The target is a RidA family protein from Alphaproteobacteria.

Target sequence: MTVHLSPYARNNEVVFTSGQGGFNEQGLIQGDIAEQTVRTLRCIEKLLAESDLTLADVGKTTVWLARAEDFAAFNSAYADVFGNHKPARTTVVSGLVVAGGLVEIEAIAWKHAVADAGTSKHG

Starting nanobody, numbered sequentially along the chain: QVQLQESGGGLEQPGGSLRLSCATSGVSELGLAVGWYRQAPGKQRELVATFRLATRKEYADFVEGRFTISRDNAKNTVYLQMNGLRPEDTAVYYCHAREYDSEDYKFENYWGQGTQVTVSS

Structure prediction before any mutation:
């Protein structure tokens, strides 16, 4: 099926990803909410890398969960991936289009100012 | 199964440098982190530096820019370059990996056997 979207769009230094799901290497969504969350964030990481960004550059996520009871397990996996970096986040319950999907995430990311305008250590 | 083996520890003077190596095997696509923790005598194990997923590096605040984590994927090896060593860096340093085990529905931590770093006072 062909869909009318780009995996991400870039406006100067800001990258907007399309919503990503927990697709595995076979193009299927399988596994529980924790597995799907990890896979979804790996997809976002790969898309951001095409613009030389990492998950540390994510400023905002929007998260759609298929079921409210998955929130705690989703949140644990999400926190494990982001570590000490805490983007702004919206999390809601909604129907998802792809069969078997438990989570969908989109991200907005951008690079810091260069070293002489800001002082960040390599991360 | 994940296996981790550290090397490169030793005795050093304050201000000196060491490079730790961790040979990794068995890490899967559900791996969340690979990096370094340390444990001084009588203290709890604490994070030093880790990769989260493929590229994000996270450091503990006490590192203060002195240590750098890196990796060589061709050698399946993760490194910790330790510069500006201080006596309080004295500890056993452990390689660590964290993975989601989809068969047991839980997160697992894997540890190497540790390598001693001693910085004279």
């Amino acid at each position: 099926m062909t869909v009318h979207l780009s995996p991400y769009a870039r406006n100067n230094e800001v990258v907007f990803t399309s919503g990503q799901g927990g697709f595995n290497e076979q193009g299927l969504i399988q596994g529980d909410i924790a597995e799907q969350t990890v896979r979804t964030l790996r997809c976002i990481e790969k898309l951001l890398a095409e613009s030389d960004l990492t998950l540390a550059d994510v400023g905002k996520t929007t998260v759609w969960l298929a079921r409210a009871e998955d929130f705690a397990a989703f949140n644990s996996a999400y926190a494990d991936v982001f570590g000490n970096h805490k983007p702004a986040r919206t999390t809601v319950v909604s129907g998802l289009v792809v069969a078997g999907g438990l989570v969908e995430i989109e991200a907005i990311a951008w690079k810091h100012a260069v070293a002489d305008a800001g002082t960040s250590k390599h991360g | 199964q994940v296996q981790l083996q550290e090397s490169g520890g030793g005795l050093e003077q304050p201000g000196g440098s060491l490079r730790l190596s961790c040979a990794t095997s068995g890490v899967s696509e559900l791996g969340l982190a690979v990096g370094w923790y340390r444990q001084a005598p009588g203290k709890q194990r604490e994070l030093v530096a880790t990769f989260r997923l493929a590229t994000r590096k996270e450091y503990a605040d006490f590192v203060e820019g002195r240590f750098t984590i890196s990796r060589d994927n061709a050698k399946n090896t993760v490194y910790l370059q330790m510069n500006g060593l201080r006596p309080e860096d004295t500890a056993v340093y452990y390689c660590h990996a964290r993975e989601y085990d989809s068969e047991d529905y839980k997160f697992e931590n894997y540890w190497g056997q540790g390598t001693q770093v001693t910085v004279s006072s």

All structures and binding effects described here are computed predictions, not measurements.

Engineered into the starting design, our first baseline, E29D is predicted to preserve binding. The binder's Glu29, in CDR1, makes a backbone hydrogen bond to the target's Arg42 and lies near the like-charged Glu25. The shorter aspartate keeps both features and adds a salt bridge to target Arg39. Elsewhere, binder Ser102 gains contact with target Glu35, while binder Arg56 leaves target Leu55. With no net benefit, the baseline stands.

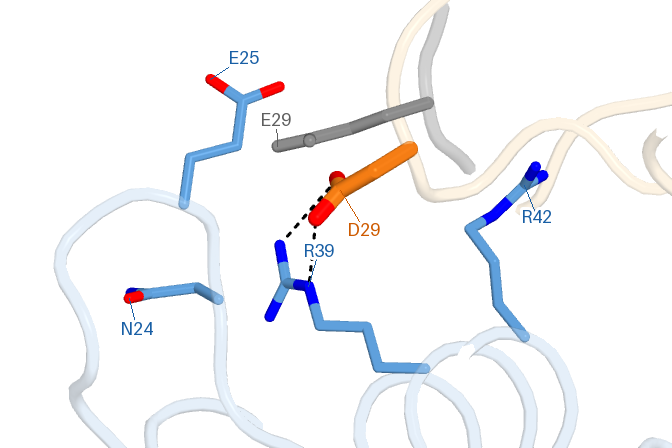
E29D near target Glu25, Arg39 and Arg42, with the old side chain gray, the new one orange and target residues blue. Dashes in these pictures mark polar contacts in a single prediction; the text counts only contacts that most of the models share.

With G31Y applied, binding is presumably maintained. Gly31 in CDR1 hydrogen-bonds to the target's Arg42 through its backbone. Tyrosine retains that bond and lays its ring against the same arginine. There seems to be room for bulk here but no reward for it, so glycine stays.

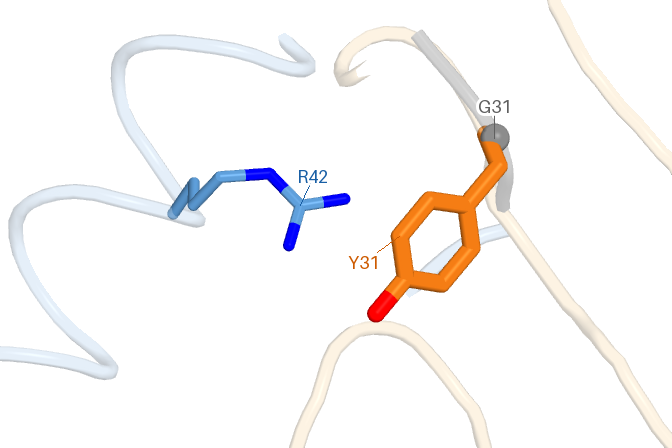
G31Y beside target Arg42.

The binder with Y100L should bind far less avidly than the baseline. Tyr100 in CDR3 hydrogen-bonds to the target's Asp32 and rests against Asp32, Ala34 and Glu35. Leucine offers neither a hydroxyl nor a broad, flat ring, which may explain the loss, although the variant cannot be placed reliably enough to inspect its contacts. Tyrosine is retained.

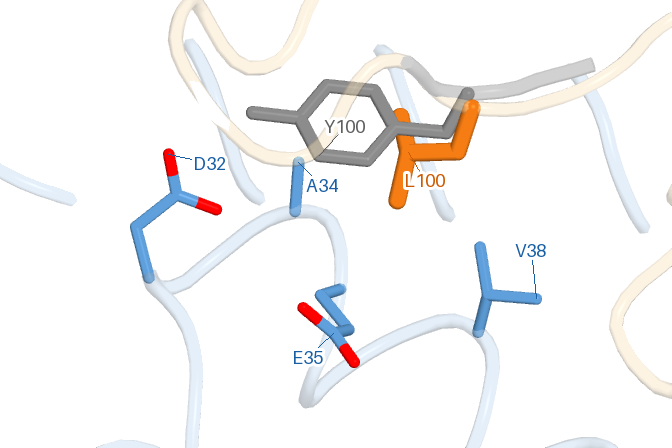
Y100L with target Asp32, Ala34, Glu35 and Val38.

When it comes to Y105H, predicted binding gets better. Tyr105, also in CDR3, only grazes the target's Asp32, whereas histidine forms a hydrogen bond with it. The smaller ring probably puts a donor at a more suitable distance from this acidic loop residue. Y105H enters the baseline.

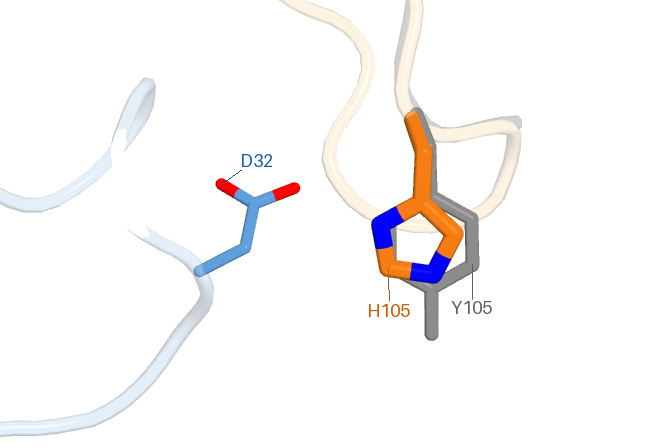
Y105H beside target Asp32.

Consider S102Y. Relative to the new baseline, computed affinity is lowered. Ser102 in CDR3 hardly reaches the target's Glu35, and tyrosine merely brushes Glu35 and Arg39. Neighboring residues pick up contacts with target Val38 and Glu35, but binder His105 and Gly31 lose their hydrogen bonds, and Tyr100 slips off target Ala34. The ring appears to disturb its surroundings without settling anywhere itself, and it is dropped.

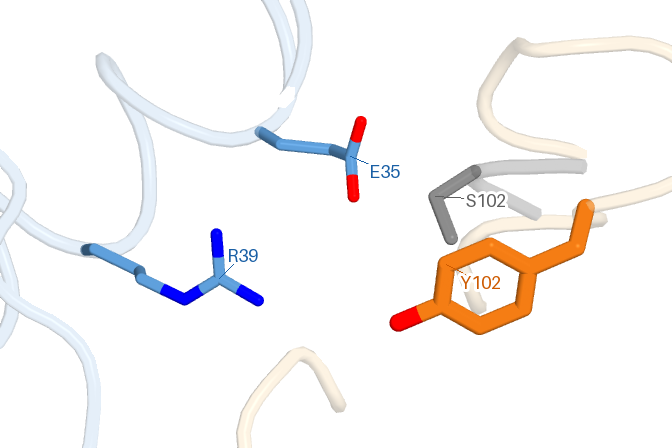
S102Y near target Glu35 and Arg39.

Introduced into the baseline, L53R is predicted to loosen binding sharply. Leu53 in CDR2 nestles among the target's helical residues Leu41, Arg42, Glu45 and Val81. The arginine variant yields no dependable pose. A plausible reading is that a long, charged side chain fits poorly among these hydrocarbon surfaces, particularly next to Arg42. Leucine stays.

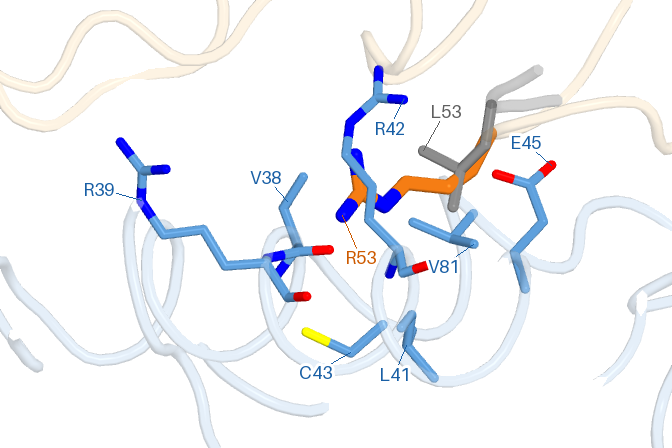
L53R, overlaid on the baseline's pose, among target Leu41, Arg42, Glu45 and Val81.

With F107W applied, binding is presumably reduced. Phe107 in CDR3 sits against the target's Ala77, and the larger tryptophan reaches Val38 as well. However, the binder's Leu32 loses its own contact with Val38. Although binder Ser102 now meets target Glu35, the bigger ring may simply displace a useful neighbor. The substitution is set aside.

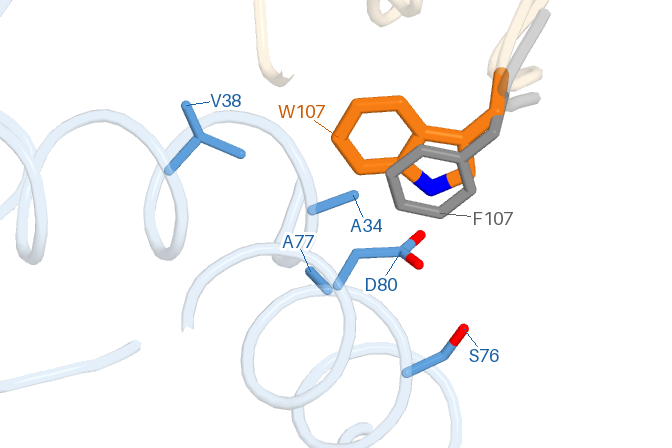
F107W near target Val38 and Ala77.

The binder with Y100R is expected to bind much less avidly than the baseline. Arginine forms salt bridges with the target's Asp32 and Glu35 but gives up the tyrosine's packing. Binder His105 also loses its bond to Asp32, and Phe107 shifts from target Ala77 to Val38. Together with Y100L, this suggests that neither complementary charge nor aliphatic bulk replaces a hydrogen-bonding aromatic ring here. Tyr100 remains.

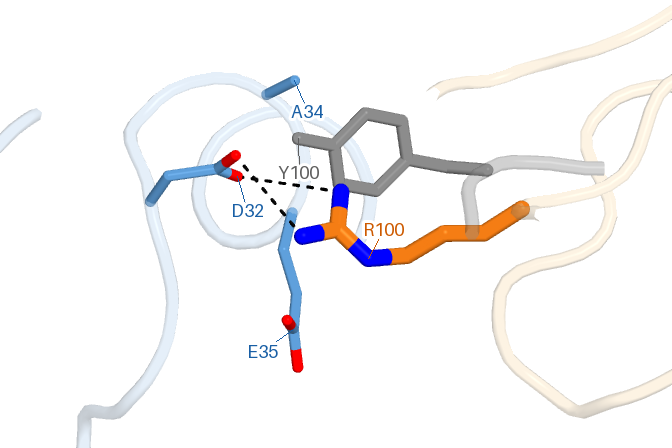
Y100R with target Asp32, Ala34 and Glu35.

As for L32I, modelled binding gets better. The binder's Leu32 in CDR1 lies against target Val38 and Asp80, and isoleucine extends that contact to Val81. Binder Leu53 also gains target Leu55, and Phe107 gains Val38, while binder Arg52 lets go of Val81. Since the two side chains are isomers, the benefit probably comes from a better-fitting shape. L32I joins Y105H in the baseline.

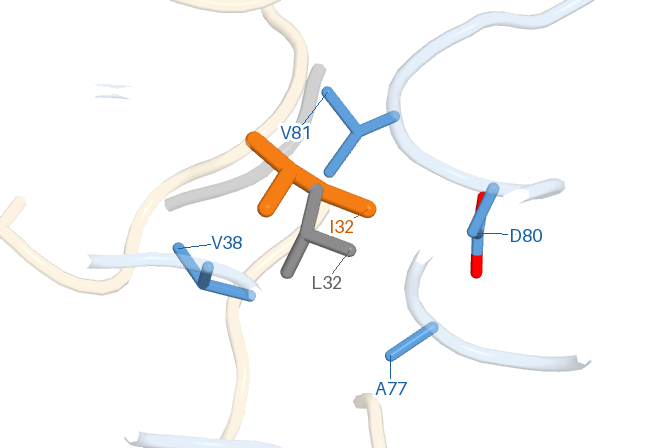
L32I among target Val38, Ala77, Asp80 and Val81.

Consider R52I. Against this baseline, predicted affinity is greatly lowered. Arg52 in CDR2 forms a salt bridge with the target's Asp80, hydrogen-bonds to its backbone and touches Gly83. Isoleucine trades all of this for packing on Val81, and binder Leu53 loses target Leu55. New contacts elsewhere, with target Arg39 and His85, do not compensate. This helix end seems to need arginine's reach and polar tip, so Arg52 is kept.

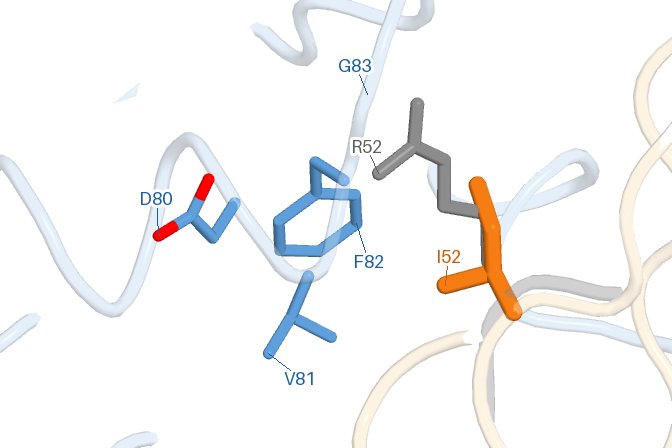
R52I beside target Asp80, Val81 and Gly83.

Engineered into the updated baseline, E29D again preserves computed binding. The side chain swaps packing on the target's Glu25 for packing and a salt bridge with Arg39, and binder Ser102 gains a hydrogen bond to target Glu35. The backbone bond to Arg42 persists, as does the like charge near Glu25. Salt bridges on a protein's surface compete with water, which may explain the lack of benefit. Glu29 stays.

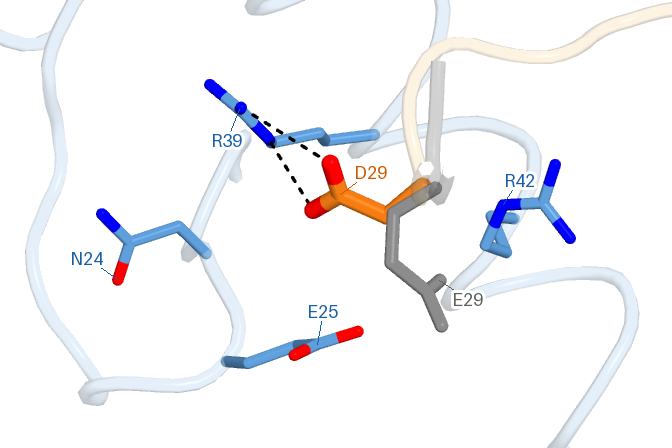
E29D near target Glu25, Arg39 and Arg42.

With A54V applied, binding is presumably maintained. The binder's Ala54 in CDR2 hydrogen-bonds to target Glu45 through its backbone, and valine does the same. Binder Thr55 gains packing on Glu45, while Gly31 loses its bond to target Arg42. The added bulk is apparently tolerated, but it is not carried forward.

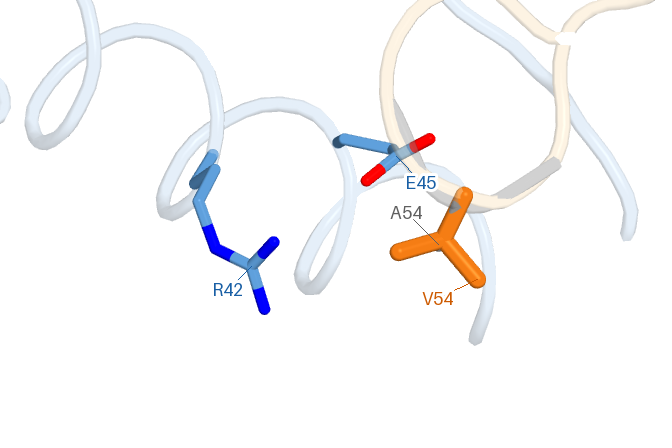
A54V near target Arg42 and Glu45.

The binder with A54G should bind less avidly than the baseline. The backbone bond to the target's Glu45 survives, so the contacts do not explain the decline. Perhaps alanine and valine both restrain the loop, whereas glycine makes it more flexible and costlier to hold in place. Alanine is retained.

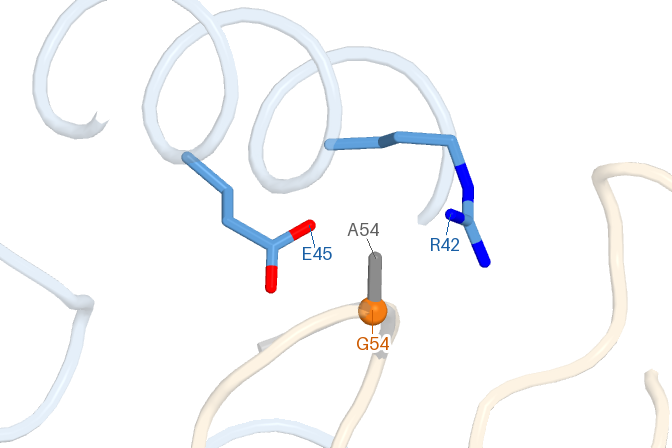
A54G near target Arg42 and Glu45.

When it comes to R56M, predicted binding gets better. The binder's Arg56 in CDR2 lies against target Leu55 and Ala56 and hydrogen-bonds to Asn84 and the backbone of Phe82. Methionine gives up those bonds, keeps the packing and adds His85. Binder Arg52 also regains target Val81, and binder Thr55 meets target Thr54. This largely nonpolar patch likely prefers a flexible side chain with no charge to strip of water. R56M enters the baseline.

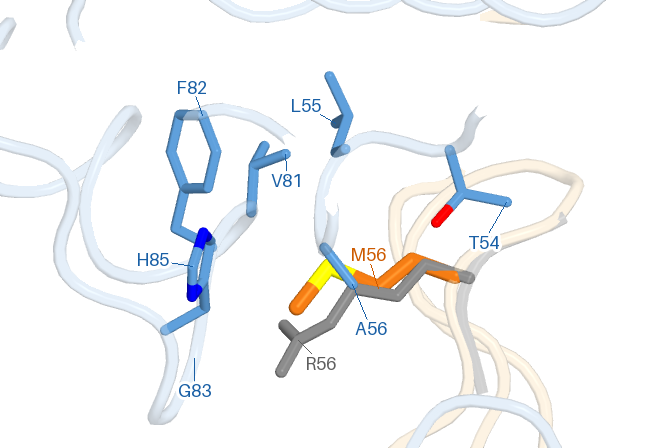
R56M among target Leu55, Ala56, Phe82 and His85.

Consider M56I. Relative to the methionine baseline, computed affinity is lowered. Isoleucine still touches the target's Leu55 and Ala56 but exchanges His85 for Phe82. Binder Arg52 gains a salt bridge to target Asp80 and Thr55 packs against target Glu45, yet binder Leu53 loses target Leu55 and binder Glu58 loses its bond to the backbone of target Asn84. Being hydrophobic seems insufficient, and methionine's longer, unbranched chain probably fits better. Met56 stays.

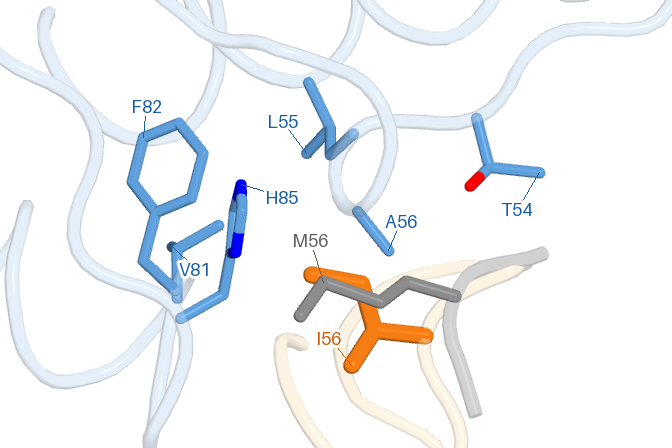
M56I among target Leu55, Ala56, Phe82 and His85.

The best design overall is L32I+R56M+Y105H. It is predicted to bind far better than the starting nanobody, with a confidently modelled interface.

Final sequence: QVQLQESGGGLEQPGGSLRLSCATSGVSELGIAVGWYRQAPGKQRELVATFRLATMKEYADFVEGRFTISRDNAKNTVYLQMNGLRPEDTAVYYCHAREYDSEDHKFENYWGQGTQVTVSS

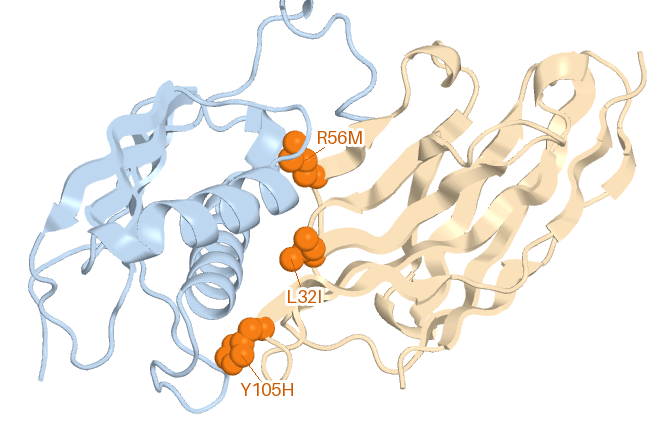
The final complex, with the target pale blue, the binder pale orange and the substituted side chains as orange spheres.

For this target, the predictions favor well-fitted nonpolar side chains against its helices. On the binder, that means isoleucine at 32 against target Val38 and Val81, leucine at 53 against Leu41, Leu55 and Val81, methionine at 56 against Leu55, Ala56 and His85, and phenylalanine at 107 against Val38 and Ala77. They also favor specific polar partners: binder Tyr100 and His105 for the target's Asp32, and binder Arg52 for Asp80. Binder Arg98 and Glu58 engage target Asp80 and Asn84, respectively, but were not varied. Binder positions 29, 31 and 54 contribute backbone bonds to target Arg42 or Glu45 and accept some side-chain variation.

The predictions argue most strongly against replacing Tyr100, putting a positive charge at 53 or making 52 aliphatic. They also disfavor larger side chains at 102 and 107, glycine at 54 and a branched one such as isoleucine at 56. An added contact or salt bridge is no guarantee of better predicted binding, so judge each substitution by how it fits and what it does to its neighbors.